The target is a putative endonuclease from Alphaproteobacteria: MEEQAFVYIMASGFNGTIYLGSTLNLAKRVWEHRNAVVAGFTKKYDCKLLVWYELAGSWEAARQRELHMKEWKRDWKLREINGFNPSWDDLYDRIALP

The starting binder is an antibody Fv: VH: EVQLQQSGPVLVKPGASVKISCKASGYTFTDYSIHWVRQSNGKSLEWIGRIATVSLYTSYKHNFKDKASLTVDKSSSTAYMELHSLTSEDSAVYYCARDGDFYWGQGTTLTVSS VL: QAVVTQESALTTSPGETVTLTCRSSTGLGIGLANVNWVQEKPDHLFTGLIAGTRKRVPGVPARFSGSLIGDKAALTITGAQTEDEAIYFCALYLGSFMVFGGGTKLTVL

A model of the two together, with the target as the first chain:
Amino acid sequence: MEEQAFVYIMASGFNGTIYLGSTLNLAKRVWEHRNAVVAGFTKKYDCKLLVWYELAGSWEAARQRELHMKEWKRDWKLREINGFNPSWDDLYDRIALP
Amino acid sequence: EVQLQQSGPVLVKPGASVKISCKASGYTFTDYSIHWVRQSNGKSLEWIGRIATVSLYTSYKHNFKDKASLTVDKSSSTAYMELHSLTSEDSAVYYCARDGDFYWGQGTTLTVSS
Amino acid sequence: QAVVTQESALTTSPGETVTLTCRSSTGLGIGLANVNWVQEKPDHLFTGLIAGTRKRVPGVPARFSGSLIGDKAALTITGAQTEDEAIYFCALYLGSFMVFGGGTKLTVL
């Protein structure tokens, strides 16, 4: 199965604490965050909602995109979320579909 | 009411460049990205690219990376698309659309003719 | 190259429920995209109907709804009206790019 690189944002709720990451397996990585099986920020701050993601052309592109976006103001990241997912719905169930 | 008002139709010769404007109203301009799309000969729509109006981040469809340049003027709430090295293949109706709920502009007809 | 497939044409009658579909050949499941639906009426009048796969754009009549059905995105018009005769495009939005389908011509007779 071809792996695809993503940059994604987890949130604790509408306009809540956000976590930015990258992955080669979006559904698996988000499942790990939702079930608190990974140590770190999202477990500590209860960031279990997948609210935003973006397909990258390669793993390297996803890593560079993540690094650039980590330097962004919080407000800039919120605007990306609002444009993509204005209701801040949890997108996990949709992306986990076969 | 969200509105995107585009500049008027343009007739140019091959090799020219053109700049199409998209003035936004009815919302805070910097809250949403602007997308650009074209429709040639009444066919399917082609996505050109997106500009994030606050960060100025741009993303282009691969075949438009050297054809289009997206910019904004925050003070006038206006997005621009400059199209370069025009050929007759670029004749189309060009649209801007807002991110989120995707409100569309009225379109700008570009005719490239010698 | 990504291909997004829609029915080329569908016919319905006033009062009937009709469903238009949108399928992707991008190698991605349809749920990975925000699916947008756009209506084109004569003289290039484009109106967004559905964003984010299911969200009706403010001001769009309640008869329009978006959903996922199996491996397809769907636009359902419950109680079609004669003014719904138009071309309907879906677009798969993945944050970094967007891909449009070829459009479905809906005729309401």

The heavy chain covers the target's helical residues Arg65, Trp76, Arg79, Glu80 and Gly83. The light chain meets target Phe84, Arg94 and Ile95, also in helices, and the strand residues Phe6, Tyr53 and Leu55. Binder residues are always marked heavy or light, and numbering is sequential along each chain. All structures are computed, and each shift in binding reflects how a prediction model rates the variant's interface, with nothing measured.

Light M98L scores below the starting design. Light Met98, in CDR-L3, has no steady target contact, yet with leucine the complex cannot be modelled confidently. The contacts don't explain this.

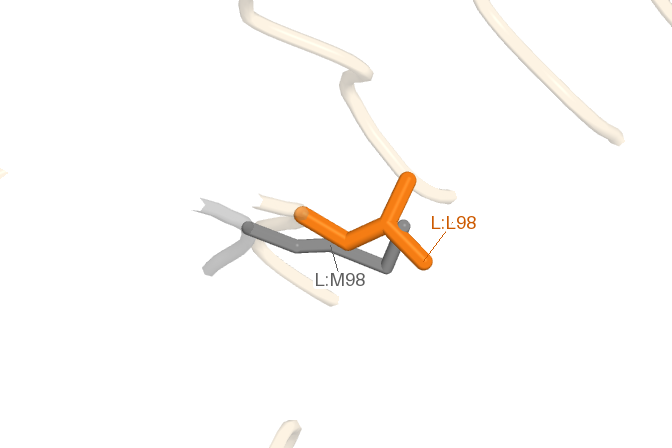
Light M98L, old side chain gray and new orange, with no target residue (blue in other close-ups) near enough to draw. Dashes in these pictures mark polar contacts in a single prediction; the description keeps to bonds found in a majority of the models.

With heavy D99T, heavy G100Q and light N34D, predicted affinity falls sharply. In CDR-H3, heavy Asp99 rests against target Gly83 while heavy Gly100 hydrogen-bonds to it, backbone to backbone. Light Asn34 bonds to target Arg94 and the Phe84 backbone. The variant has no reliable pose, perhaps because these neighboring contacts are all disturbed at once.

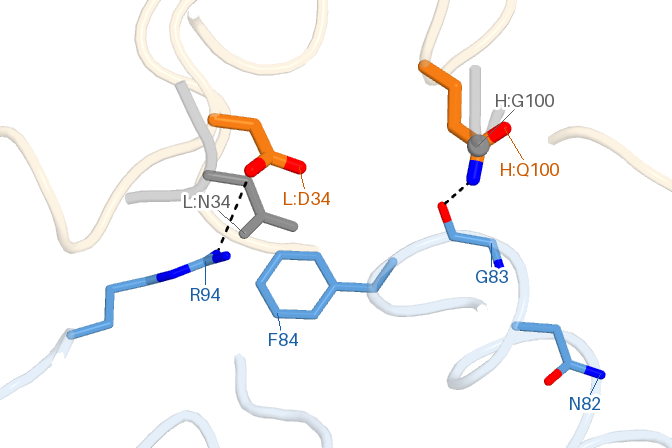
Light N34D and heavy G100Q with target Asn82, Gly83, Phe84 and Arg94.

Heavy Y57M, heavy D99T and light G31D also make a much poorer predicted binder, whose placement is uncertain. The changes replace an aromatic ring lying against target Arg65, the aspartate beside target Gly83 and a glycine whose backbone bonds to target Arg94. Heavy D99T appears in both triples, but never alone, so it is only a suspect.

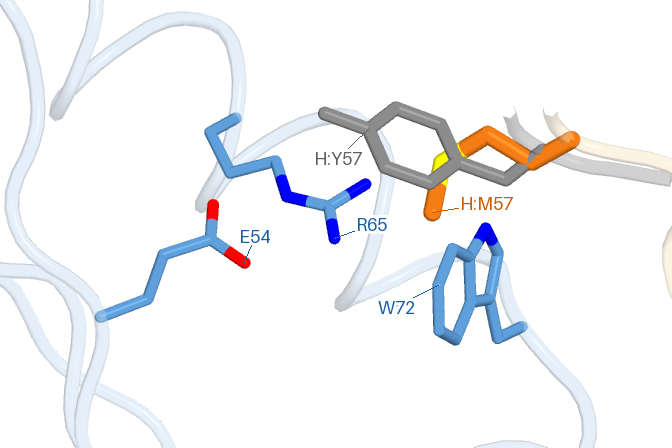
Heavy Y57M with target Glu54, Arg65 and Trp72.

Light L28A is predicted to be strongly deleterious. This CDR-L1 leucine touches target Gln4, and trimming it to alanine leaves no dependable binding mode. Its bulk may support the loop as well as the contact.

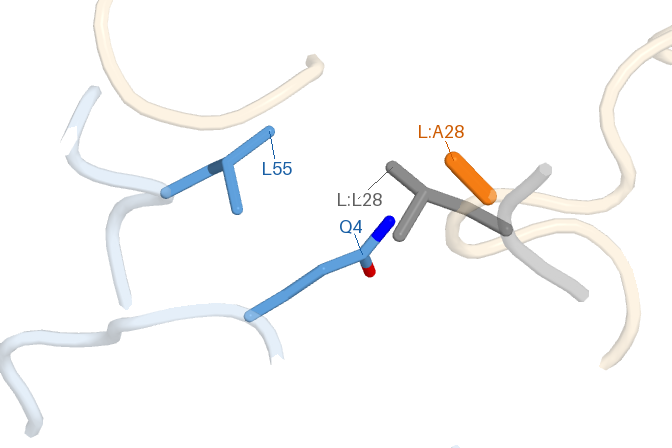
Light L28A, overlaid on the earlier pose, with target Gln4 and Leu55.

Combining heavy T58I, light L28I and light L94G lowers predicted affinity. Light Leu94 lies against target Leu55 and shares a backbone hydrogen bond with it, whereas glycine only grazes the area. Light Ile28 loses the contact with target Gln4, and heavy position 58 has no steady contact either way. Lost packing is a plausible cause, though light Gly31 also gives up its bond to target Arg94.

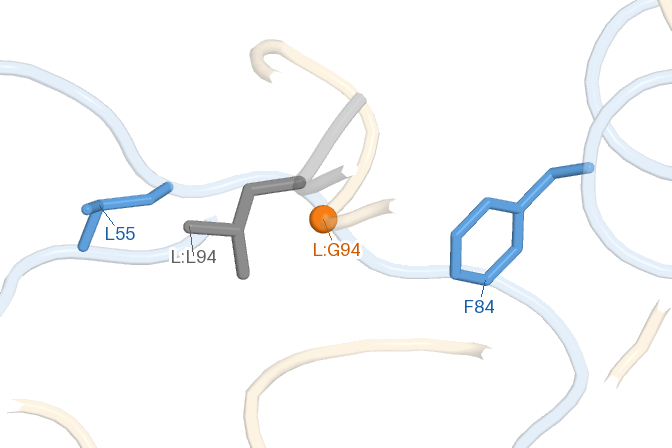
Light L94G with target Leu55 and Phe84.

Light G29K with light R54K scores above the start and becomes the current lead. Neither position had a steady contact, and now light Lys29 just reaches Leu97 and Pro98 at the target's C-terminus, which is little to explain the gain. Light Leu28 meanwhile leaves target Gln4, so that contact seems dispensable.

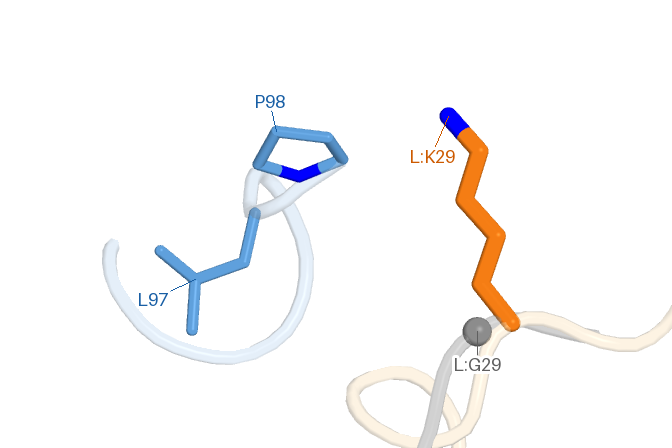
Light G29K with target Leu97 and Pro98.

Adding light G27E and light Y93F gives a poorer predicted binder than the current lead. Like the glycine before it, the glutamate merely brushes the target's N-terminal end. Light Phe93 keeps the ring contact with target Phe84, while light Ser96 shifts its hydrogen bonding from target Leu55 to Glu54. Neither change can be singled out.

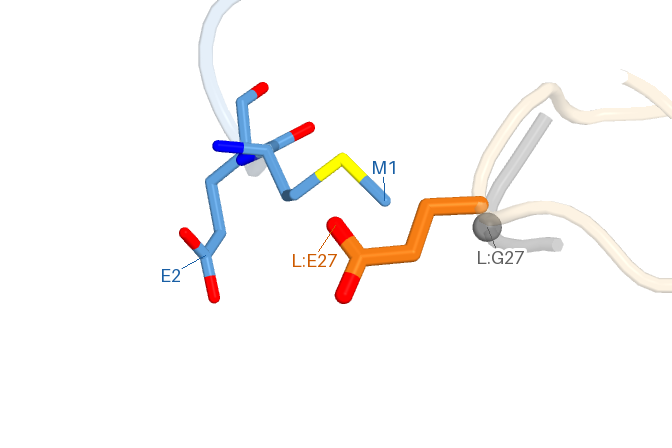
Light G27E with target Met1 and Glu2.

Light K55L plus light L94I scores far below the current lead. Light Lys55 only skims target Ser87, while light Leu94 both packs and bonds with target Leu55. The variant cannot be placed with confidence. A beta-branched isoleucine may fit poorly against the strand, but losing the lysine could matter too.

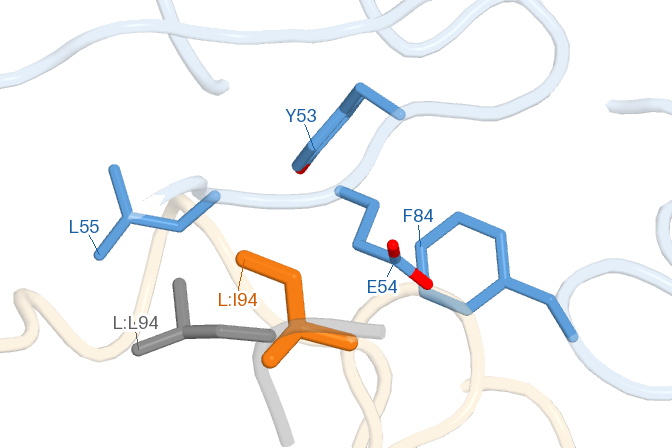
Light L94I with target Tyr53, Glu54, Leu55 and Phe84.

Heavy S55G, heavy T58I and light N34S are together predicted to be beneficial, and all three are carried forward. Light Ser34 keeps asparagine's bonds to target Arg94 and the Phe84 backbone with a smaller side chain, while heavy Gly55 largely gives up packing on target Trp76. New backbone bonds link heavy Val54 to target Arg79 and light Gly31 to target Tyr53, and heavy Tyr32 meets target Asn82. The salt bridge from heavy Asp31 to target Arg79 disappears, as do the CDR-L3 bonds to target Leu55. Smaller residues may let the Fv settle differently.

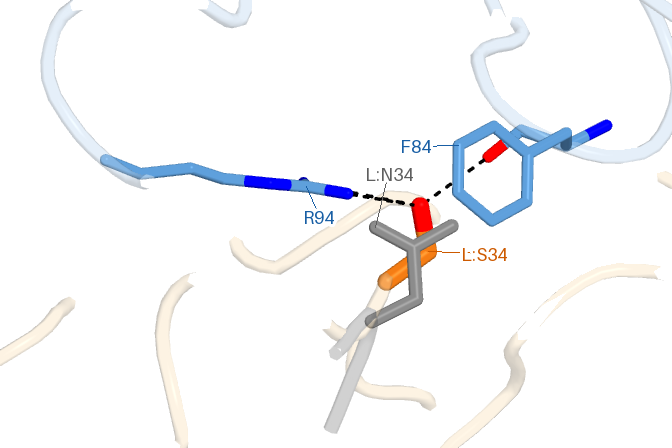
Light N34S with target Phe84 and Arg94.

With light G31W, light K55V and light S96K, predicted affinity drops steeply from the new lead. The tryptophan spreads over target Phe6, Tyr53, Arg94 and Ile95 but loses glycine's backbone bond to target Arg94. The valine lacks lysine's contact with target Pro86, and light Lys96 brings positive charge near target Arg65. Heavy Gly100 also loses its bond to target Gly83. Repulsion and lost bonds may outweigh the added packing.

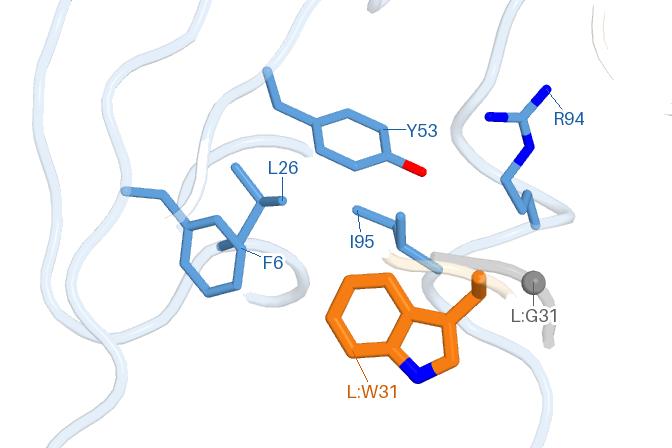
Light G31W with target Phe6, Leu26, Tyr53, Arg94 and Ile95.

Heavy G55S, light S34M and light M98L score below the current lead. Restored heavy Ser55 touches target Trp76 again, and light Leu98 makes no steady contact. Light Met34 nestles among target Phe84, Asn85, Leu91 and Arg94 without serine's hydrogen bonds, suggesting that this spot prefers a polar group.

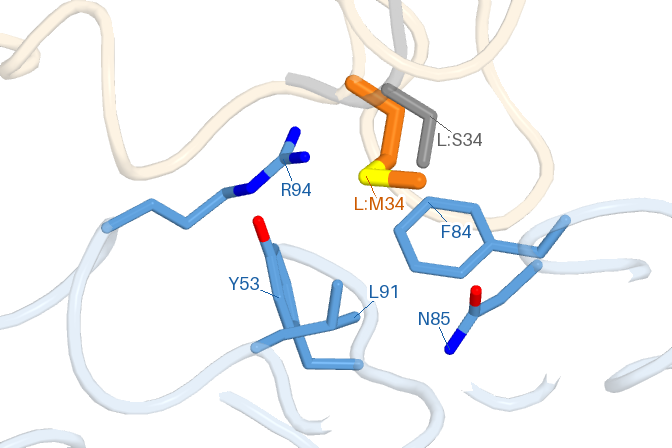
Light S34M with target Tyr53, Phe84, Asn85, Leu91 and Arg94.

Heavy G100E alone is predicted to be highly deleterious. Glycine bonds to the backbone of target Gly83, and with glutamate no convincing pose emerges. Such a close approach probably leaves little room for a side chain, which also fits the earlier variant containing heavy G100Q.

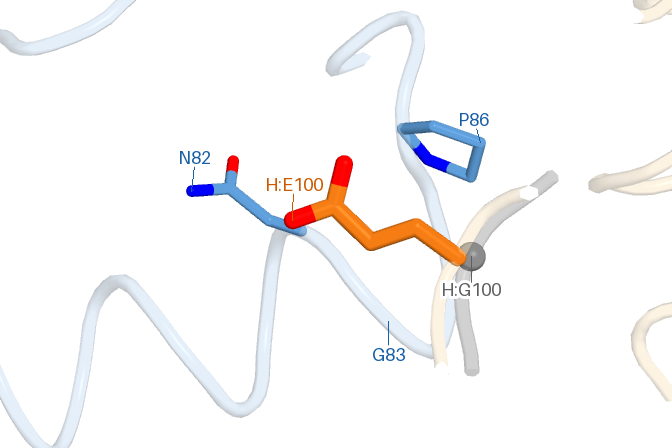
Heavy G100E with target Asn82, Gly83 and Pro86.

Heavy R50Y, heavy G55W and light G31V yield a far poorer predicted binder, with no trustworthy pose. Tyrosine cannot reproduce the salt bridge from heavy Arg50 to target Glu80, and the other changes add bulk where glycines sit close to the target. Any of these could be responsible.

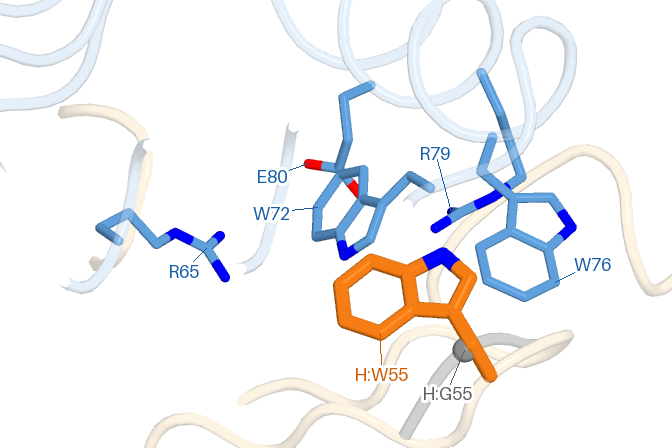
Heavy G55W with target Arg65, Trp72, Trp76, Arg79 and Glu80.

Light L32I is predicted to be neutral and is not kept. Both isomers sit against target Phe6 and Ile95 and bond through their backbone to target Tyr53, so this hydrophobic patch appears to accept either shape.

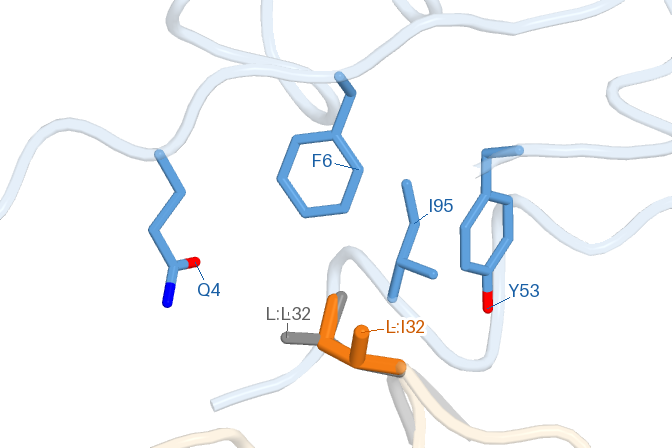
Light L32I with target Gln4, Phe6, Tyr53 and Ile95.

Light A33F raises predicted affinity and joins the current lead. Its backbone bond to target Arg94 persists, and the ring adds no steady contact of its own. Elsewhere, heavy Ala52 now meets target Arg79, light Leu28 meets target Leu55 and light Leu94 meets target Tyr53, while heavy Arg50 is no longer close to the like-charged target Arg65. The benefit therefore looks indirect, perhaps through loop shape.

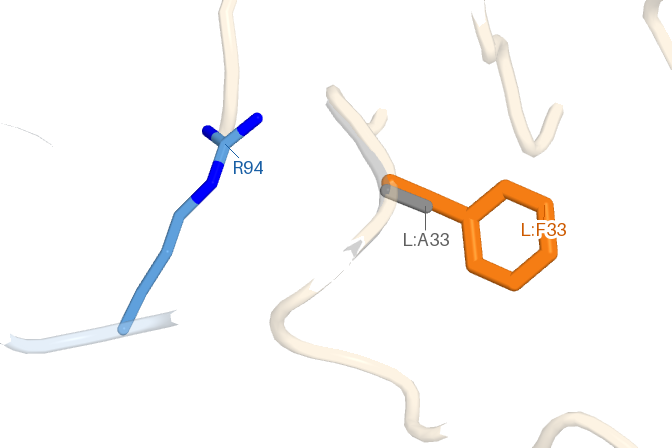
Light A33F with target Arg94.

The best design overall carries heavy S55G and T58I with light G29K, A33F, N34S and R54K. It scores far above the start and has a confidently predicted interface: VH: EVQLQQSGPVLVKPGASVKISCKASGYTFTDYSIHWVRQSNGKSLEWIGRIATVGLYISYKHNFKDKASLTVDKSSSTAYMELHSLTSEDSAVYYCARDGDFYWGQGTTLTVSS VL: QAVVTQESALTTSPGETVTLTCRSSTGLKIGLFSVNWVQEKPDHLFTGLIAGTKKRVPGVPARFSGSLIGDKAALTITGAQTEDEAIYFCALYLGSFMVFGGGTKLTVL

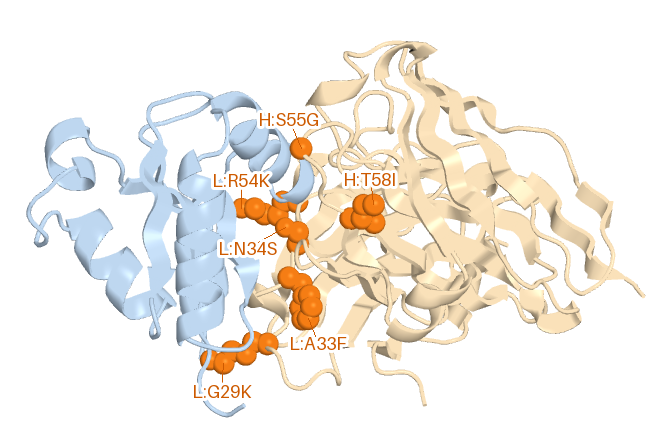
The final complex, target pale blue and binder pale orange, with side chains that differ from the start as orange spheres.

For this target, the predictions favor close backbone contacts: glycine at heavy 100 against target Gly83, and light 31 to 33 against target Tyr53 and Arg94, with glycine at light 31 and phenylalanine at light 33. They favor a small, neutral hydrogen-bonding residue at light 34 and an aromatic at light 93, both beside target Phe84. Aliphatic side chains at light 28, 32 and 94 cover the target's strand residues and Ile95. The best model also keeps heavy Arg50 paired with target Glu80, heavy Val54 on target Trp76, heavy Tyr57 on target Arg65 and light Lys29 at the target's C-terminus.

Single changes argue against glutamate at heavy 100, alanine at light 28 and leucine at light 98. Combined changes suggest, less firmly, avoiding bulk at light 31, methionine or aspartate at light 34, replacement of light Leu94, and added positive charge near target Arg65.